# Fitting a nanobody to a greasy patch with a charged rim

This site on a NUDIX hydrolase poses a mixed chemical problem. Its strands display hydrophobic side chains, while acidic and basic residues sit side by side around them and along a neighboring loop. A binder has to cover the greasy surface while negotiating a rim where a charge that attracts one residue may repel the next.

The target sequence: MKTKFEISAGGVVFKKEEGRVFVVLIAVKGGKIWTLPKGLVEKGEKLEDAALREVKEETGVTGQVIGRIDKIELWFFQTENGEKVRHHKIVYYFLIKYTGGDVEEHDWEVDDVRWFEIEEAMEMASYKKDKAILKKAYEMIKSYAESDS

The starting nanobody: EVQLVESGGGLVQPGGSLRLSCAASGVSLRIILAGWFRQAPGKGREFVATHMVENGKARTNYADSVKGRFTISRDNAGNSVYLQMNSLRAEDTAVYYCLFLAEYPSSYSSMYIYWGQGTQVTVSS

Predicted structure:
């Protein structure tokens, strides 16, 4: 059985408005799955830069990396060209402060992109590993000092 | 720029052994994950093995086609990564590439992915 191995980077993009925390989720698989933006890290690319690039490509928004949240390790099987393939993926997630851009300018391959209040995002996220990332991100956001410039 | 240097490839008969090595040139890296991949002519790059340290414990993973024959390891200093290949078969013939996910020297700075240029392994009678 063939194994494919990939390293990806993604992010939780946040903004604070009137004491409320909002984050971005993307909808994929025909709008059935809400998840965090992420994609493959390119050769020689810094993981933070990959996260920012994938966030911009998939969601239309830009941001500034505040720190690393955690990693997710995934094992799953898919049939490809009539063969069962084992996938091993590692995804590193970064906390990203929103700086600009518009979620309506998202990539055509993404079905939808929306801002959710953080607790609603935890409910909307389809995968429990994404919910765990959002929970850790929220703790980091609570301690983040927005006005230190 | 960091360059990974593979060595230890060559021509070997079926049933023989080779030991591949990979190290970063010119810098000392903190290696988080190391991997070996291979590519035969006309085929896509194939996963062979990974070695990862998490919470002070090493974890290894292998492609089914090499389990029990190949072993990935690191030296005590953590600067070099090895692939011991035993009981080699004709289908192991490929260019072998190493990969590091690593942090730049001695700081908590950002992580990068590095690839080697590859070393040829040929298993033929």
């Amino acid at each position: 059985m063939k194994t494919k191995f990939e390293i990806s980077a993604g992010g939780v993009v946040f903004k604070k408005e009137e004491g409320r925390v909002f984050v971005v989720l993307i909808a994929v698989k025909g709008g059935k799955i809400w998840t965090l933006p992420k994609g493959l890290v390119e050769k020689g690319e810094k993981l933070e830069d990959a996260a920012l690039r994938e966030v911009k490509e998939e969601t239309g928004v830009t941001g500034q990396v505040i720190g690393r949240i955690d990693k997710i390790e995934l094992w799953f099987f898919q049939t490809e060209n009539g063969e069962k393939v084992r996938h091993h993926k590692i995804v590193y997630y970064f906390l990203i402060k929103y700086t600009g851009g518009d979620v309506e300018e998202h990539d055509w391959e993404v079905d939808d992109v929306r801002w959710f209040e953080i607790e609603e995002a935890m409910e909307m996220a389809s995968y429990k590993k994404d919910k765990a990332i959002l929970k850790k991100a929220y703790e980091m956001i609570k301690s983040y000092a927005e006005s230190d410039s | 720029e960091v360059q990974l240097v593979e060595s230890g490839g060559g021509l070997v008969q079926p049933g023989g052994s080779l030991r591949l090595s990979c190290a970063a040139s010119g810098v000392s890296l903190r290696i988080i994950l190391a991997g070996w991949f291979r590519q035969a002519p006309g085929k896509g790059r194939e996963f062979v093995a990974t070695h990862m340290v998490e919470n002070g414990k090493a974890r290894t993973n292998y492609a089914d086609s090499v389990k029990g024959r190949f072993t990935i390891s690191r030296d005590n200093a953590g600067n070099s990564v090895y692939l011991q290949m035993n009981s080699l078969r004709a289908e192991d013939t490929a260019v072998y590439y190493c990969l590091f996910l690593a942090e730049y020297p001695s700081s908590y700075s950002s992580m990068y992915i590095y690839w080697g240029q590859g070393t040829q392994v040929t298993v033929s009678s």

All structures and binding outcomes here are computed, not measured. Residues are numbered sequentially along each chain, without an antibody numbering scheme.

At the start, binder residues L33, F37, F47 and T50 surround target F5. The binder's CDR2 loop faces target K71 and E73, while CDR3 covers target I7, V41, L47 and Y92 and follows the loop around G44. Each variant is made from the parent sequence, meaning the best design so far.

## Y112Q

Carrying Y112Q, the binder is predicted to attach to the target more firmly. This CDR3 residue rests against target K46 as either tyrosine or glutamine. Nearby, binder S110 gains a backbone hydrogen bond to target E48, although the binder loses contacts with target I90 and K43. A flexible polar side chain may suit this charged rim better than an aromatic ring. Y112Q enters the parent sequence.

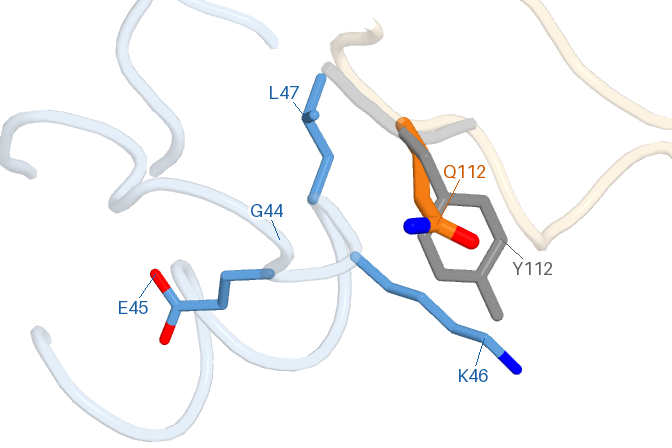
Y112Q beside target G44, E45, K46 and L47, with the old side chain in gray, the new one in orange and target residues in blue. Only one of the repeated predictions is pictured each time, with dashes for its possible hydrogen bonds; only those that persist from model to model count as bonds in the text.

## M52I and S110E

The predicted binding outlook for M52I with S110E is negative. In CDR2, methionine leans on target K71, whereas isoleucine only grazes K71, E73 and I90. In CDR3, the new glutamate forms a salt bridge with target K46, but the backbone hydrogen bond to target E48 disappears. Either loss could matter, and the pair is dropped.

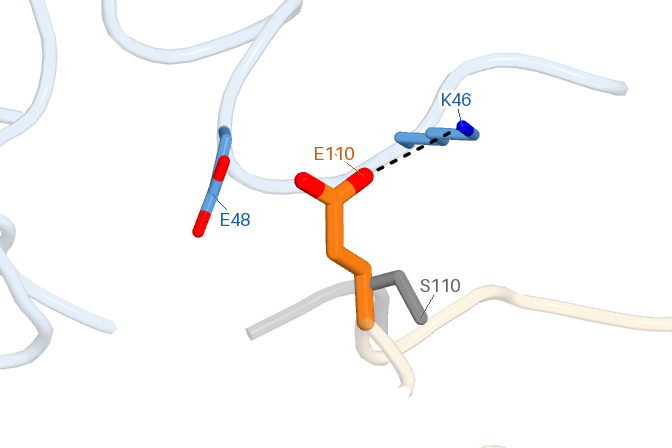
S110E with target K46 and E48.

## S110E

In simulations of the complex, the S110E variant binds about as favorably as the parent sequence. Glutamate pairs with target K46, but it gives up the hydrogen bond to target E48 and puts a negative charge near that acid. These effects plausibly cancel, which points to M52I, alone or in combination, as the previous variant's problem. The parent sequence stays.

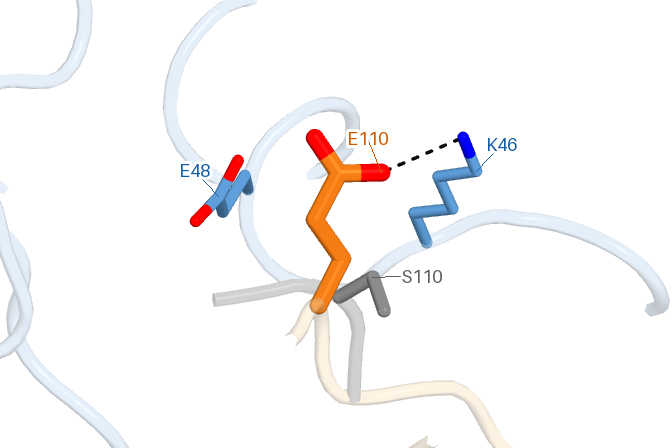
The single substitution S110E near target K46 and E48.

## I31V, P105L, S109R and Q112Y

If we introduce I31V, P105L, S109R and Q112Y, we can expect looser binding. Binder positions 31 and 105 make no lasting target contact before or after, and R109 only skims target E48 and R68. Tyrosine returns beside target K46, and binder S110 loses its backbone hydrogen bond to target E48, though other hydrogen bonds form. Undoing Y112Q is a reasonable suspect, but it is not isolated here. None of the four is kept.

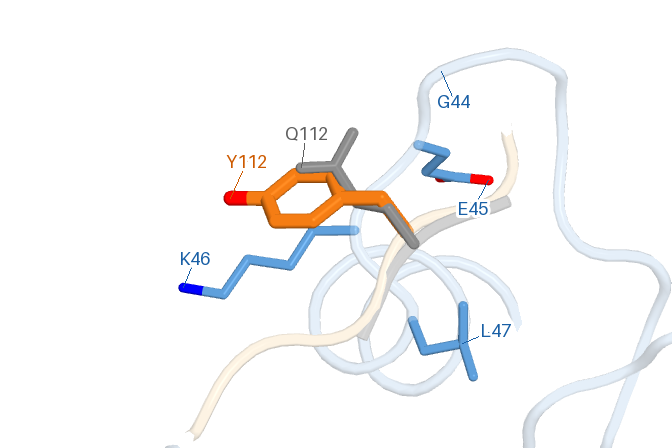
Q112Y alongside target G44, E45, K46 and L47.

## L33I, E54D, Y108S and S110E

For L33I, E54D, Y108S and S110E together, the computed change in binding is an increase. In CDR1, I33 keeps leucine's contact with target F5 and adds I90, which binder M52 also reaches. The shorter D54 preserves the salt bridge to target K71, and E110 again pairs with target K46. Meanwhile, target R68 loses its hydrogen bond with binder position 108 and its salt bridge with binder E103.

Better hydrophobic coverage may outweigh those polar losses, though no single substitution can take the credit. All four are carried forward.

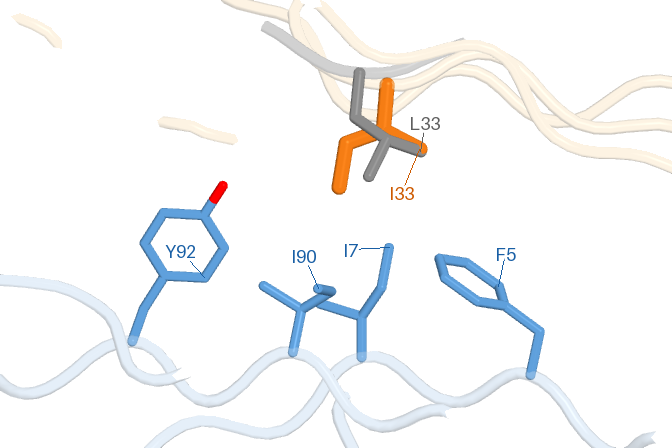
L33I among target F5, I7, I90 and Y92.

## M111F and Q112Y

The predicted affinity conferred by M111F and Q112Y trails that of the parent sequence. Like methionine, F111 lies against target L47, R68 and Y92 and shares a backbone hydrogen bond with L47. Binder position 112 still meets target K46. These contacts do not explain the decline, although it agrees with the earlier preference for glutamine at 112. Both substitutions are set aside.

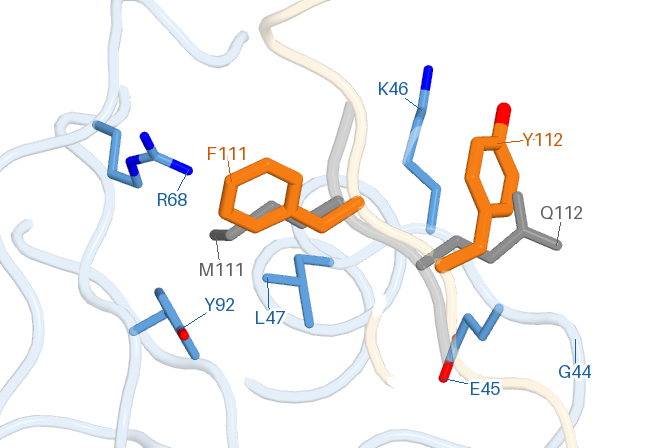
M111F and Q112Y with target K46, L47, R68 and Y92.

## M52I and I113L

With M52I and I113L, the binder is expected to hold the target more firmly. In CDR3, L113 gives up isoleucine's contact with target I7, keeps V41 and makes backbone hydrogen bonds with G44 and E45. Binder Q112 also bonds to the target G44 backbone, and binder I33 shifts from target I90 to I7. I52 only brushes target H88 and I90.

Leucine branches farther from the backbone than isoleucine, which may let CDR3 settle along the target loop. That makes I113L the likelier contributor, but the substitutions come together, and both join the parent sequence.

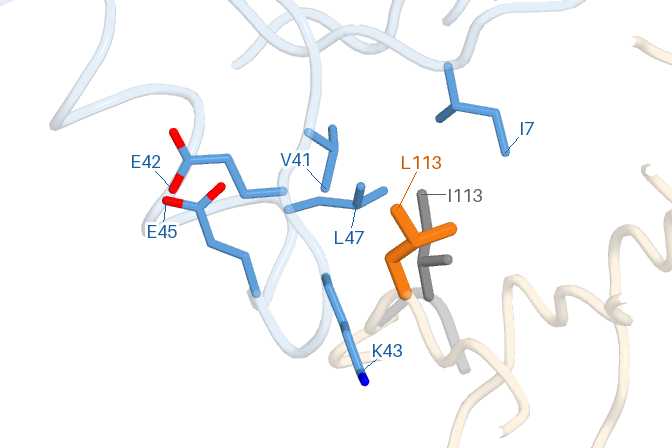
I113L near target I7, V41, K43 and E45.

## R59M

The modelled outlook for R59M is neutral. Methionine at this CDR2 position loses arginine's salt bridge to target E73 and finds no stable partner. However, binder D54 no longer sits close to that same acid, and binder I52 gains contact with target F5. The bridge may be worth little, or these shifts may compensate. R59 stays.

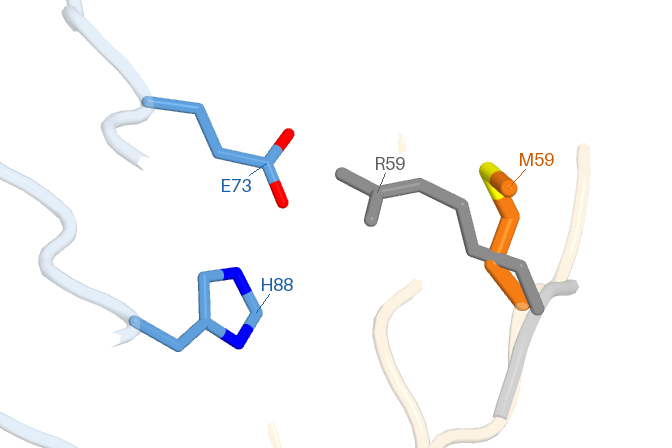
R59M opposite target E73 and H88.

## M111L

In the simulated complex, the M111L variant binds about as well as the parent sequence. Leucine loses methionine's contact with target R68 but retains L47 and Y92, along with the backbone hydrogen bond to L47. Either aliphatic side chain seems able to cover this spot. M111 remains.

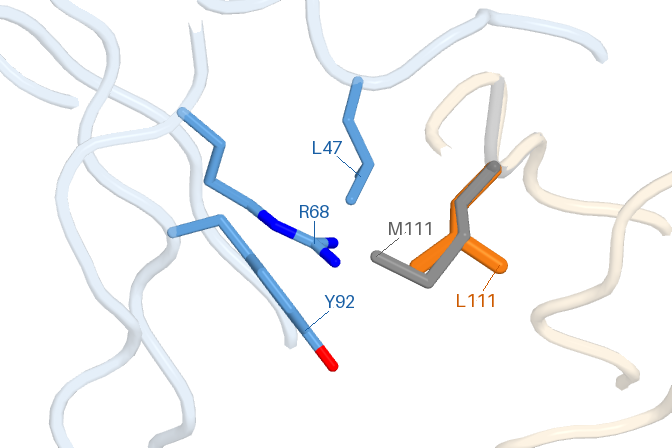
M111L with target L47, R68 and Y92.

## I52W, M111L, Q112E and L113I

If we introduce I52W, M111L, Q112E and L113I, the prediction is much looser binding. The bulky W52 reaches target E73 and H88, while binder R59 loses its bridge to E73. E112 still touches target K46 but drops glutamine's contacts with G44 and E45. I113 regains target I7 and loses the backbone bonds to the loop. Since M111L alone is tolerated, the weakened loop pairing and the tryptophan's bulk are likelier causes. The variant is discarded.

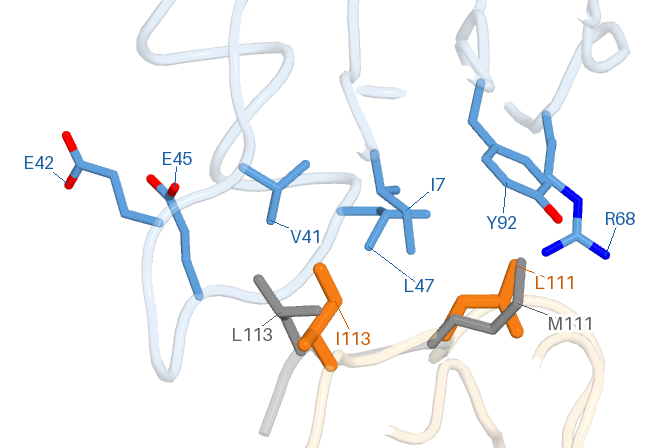
M111L and L113I with target I7, V41, E45, L47 and Y92.

## I52H and L101I

The computed change in binding for I52H with L101I is a large decrease. Histidine moves position 52 from the fringe of target H88 and I90 onto K71. In CDR3, L101 spans target I7, L47 and Y92, but isoleucine misses Y92. Binder I33 also loses target F5 and I7. The hydrophobic center may be sensitive even to a change in branching, though histidine could share the blame. Neither is retained.

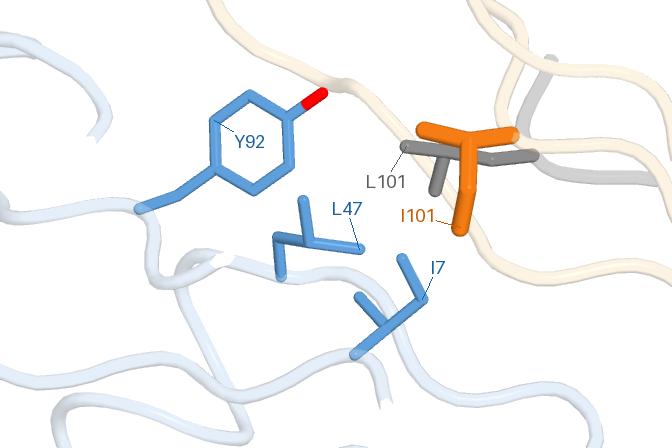
L101I against target I7, L47 and Y92.

## I33Q and E110D

The modelled affinity with I33Q and E110D falls far below that of the parent sequence. Q33 touches target I90 and hydrogen bonds to Y92, but abandons isoleucine's partners, F5 and I7. D110 preserves the salt bridge to target K46, while binder L113 loses its backbone bond to target E45. A polar amide on the greasy patch is the more probable cost, since one hydrogen bond may not repay stripping away its water. The parent sequence stands.

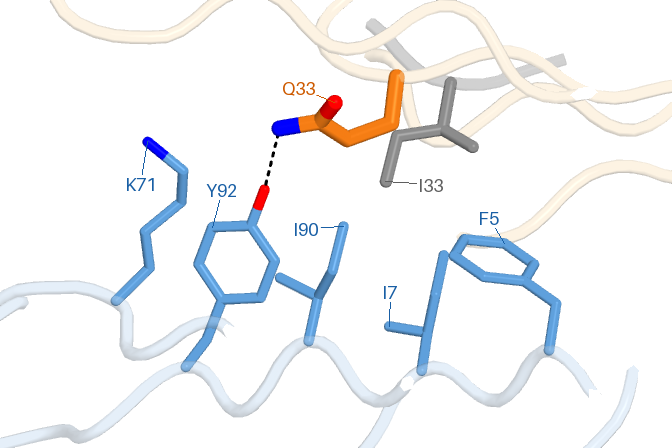
I33Q among target F5, I7, K71, I90 and Y92.

## I33V and L101P

Carrying I33V and L101P, the binder is predicted to attach far less firmly. The smaller V33 leaves target F5 and I7 for K71 and I90. P101 keeps leucine's partners, target I7, L47 and Y92, but proline restricts the backbone and removes its amide hydrogen. Lost coverage, backbone strain or both could be responsible, and the pair is rejected.

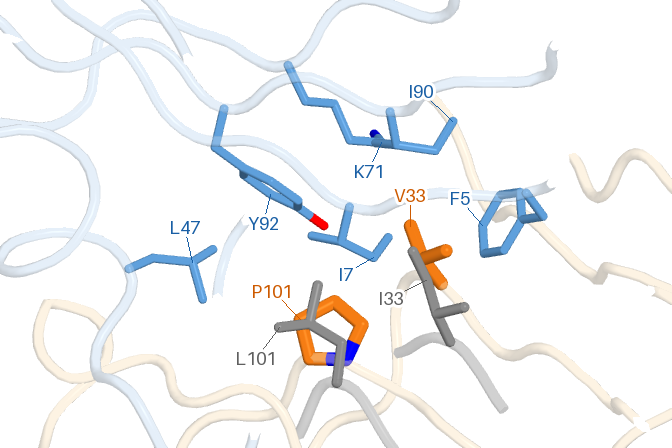
I33V and L101P with target F5, I7, L47, K71, I90 and Y92.

## I52L and S109N

For I52L with S109N, the predicted outlook is neutral. Leucine, like isoleucine, makes only glancing contact with target H88. In CDR3, N109 adds a hydrogen bond to target R68 where serine has no regular partner, but binder E110 loses its bridge to target K46. This looks like an even trade at the rim, and neither substitution is adopted.

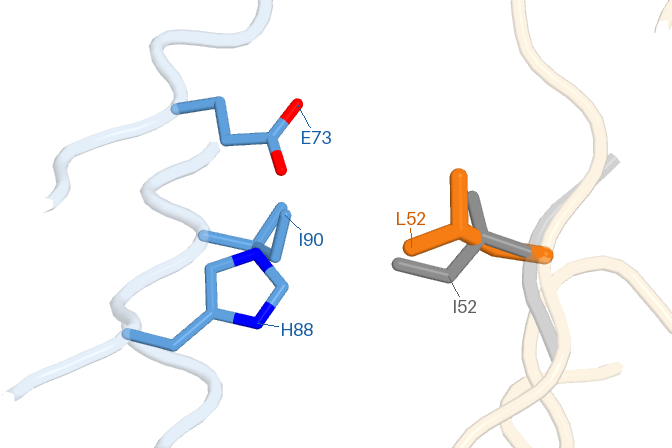
I52L near target E73, H88 and I90.

## L113R

In simulations, the L113R variant binds far less favorably than the parent sequence. Arginine hydrogen bonds to the backbone of target V41 and lies along K43. It forfeits leucine's nonpolar contact with V41 and the backbone bonds to G44 and E45, and binder I33 loses target I7. This lone substitution suggests that a long, charged side chain cannot keep CDR3 seated on the loop. L113 stays.

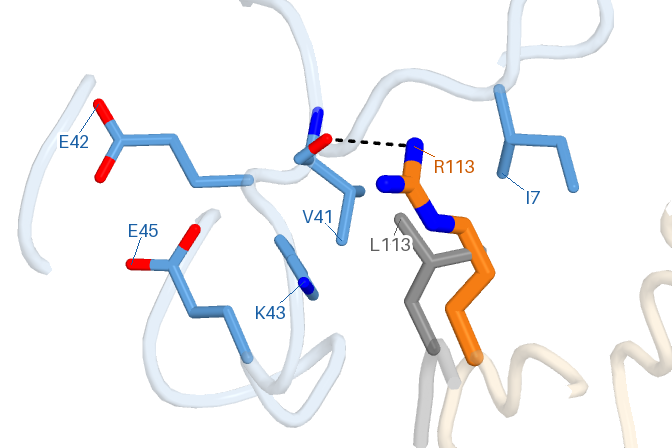
L113R beside target I7, V41, E42, K43 and E45.

## L101Y and L113H

If we introduce L101Y and L113H, we can expect much looser binding. The model cannot place this variant reliably, so its new contacts are unknown. Both original leucines meet nonpolar target residues, I7, L47 and Y92 for one and V41 for the other. Rigid, more polar rings may fit poorly there, but that is conjecture. Both leucines are kept.

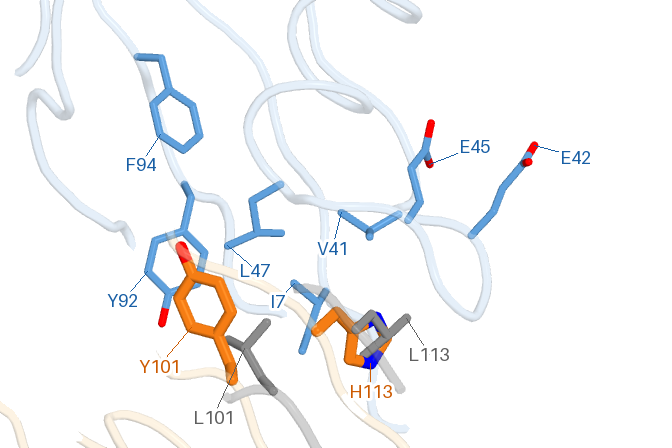
L101Y and L113H with target I7, V41, L47, Y92 and F94.

## L101T and Q112Y

For L101T with Q112Y, the computed change in binding is a steep decrease. The small, polar T101 retains target Y92 but no longer reaches I7 or L47. Y112 keeps target K46 while losing glutamine's hydrogen bond to G44 and its contact with E45. Both the hydrophobic center and the loop pairing appear weakened, and the parent sequence is unchanged.

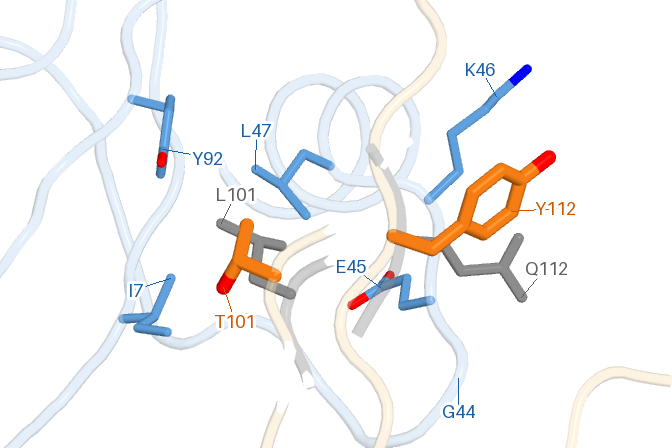
L101T and Q112Y with target I7, G44, K46, L47 and Y92.

## The resulting design

The best design is the variant that adds M52I and I113L to the earlier Y112Q, L33I, E54D, Y108S and S110E. It is predicted to bind far better than the starting nanobody, and its interface is modelled with confidence.

Its sequence: EVQLVESGGGLVQPGGSLRLSCAASGVSLRIIIAGWFRQAPGKGREFVATHIVDNGKARTNYADSVKGRFTISRDNAGNSVYLQMNSLRAEDTAVYYCLFLAEYPSSSSEMQLYWGQGTQVTVSS

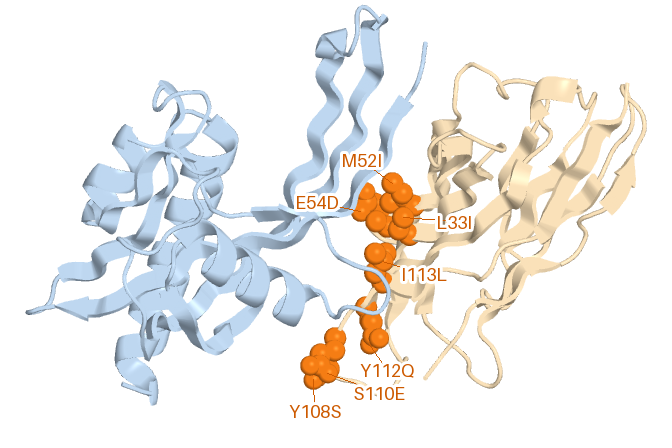
The final complex, with the target in pale blue, the binder in pale orange and side chains that differ from the start as orange spheres.

## What this target wants from a binder

The predictions favor a closely fitted hydrophobic center. Binder I33 covers target F5 and I7, with binder F37, F47 and T50 also around F5. Binder L101 spans target I7, L47 and Y92, and either methionine or leucine serves at 111. Along the target loop, the preferred binder pair is Q112 and L113, which cover target V41 and hydrogen bond to the backbone of G44 and E45.

The rim appears more forgiving. Binder D54 and D64 pair with target K71 and R86, though neither charge is ever removed to test it. The salt bridges from binder positions 59 and 110 can go with little predicted effect, and position 52 accommodates a medium aliphatic side chain with little contact.

The predictions argue most directly against arginine at binder position 113 and tyrosine at 112. Every variant that replaces L101 or I33 also fares far worse, although each carries a second substitution. Above all, they discourage gaining a polar contact at the expense of hydrophobic coverage or backbone pairing with the loop.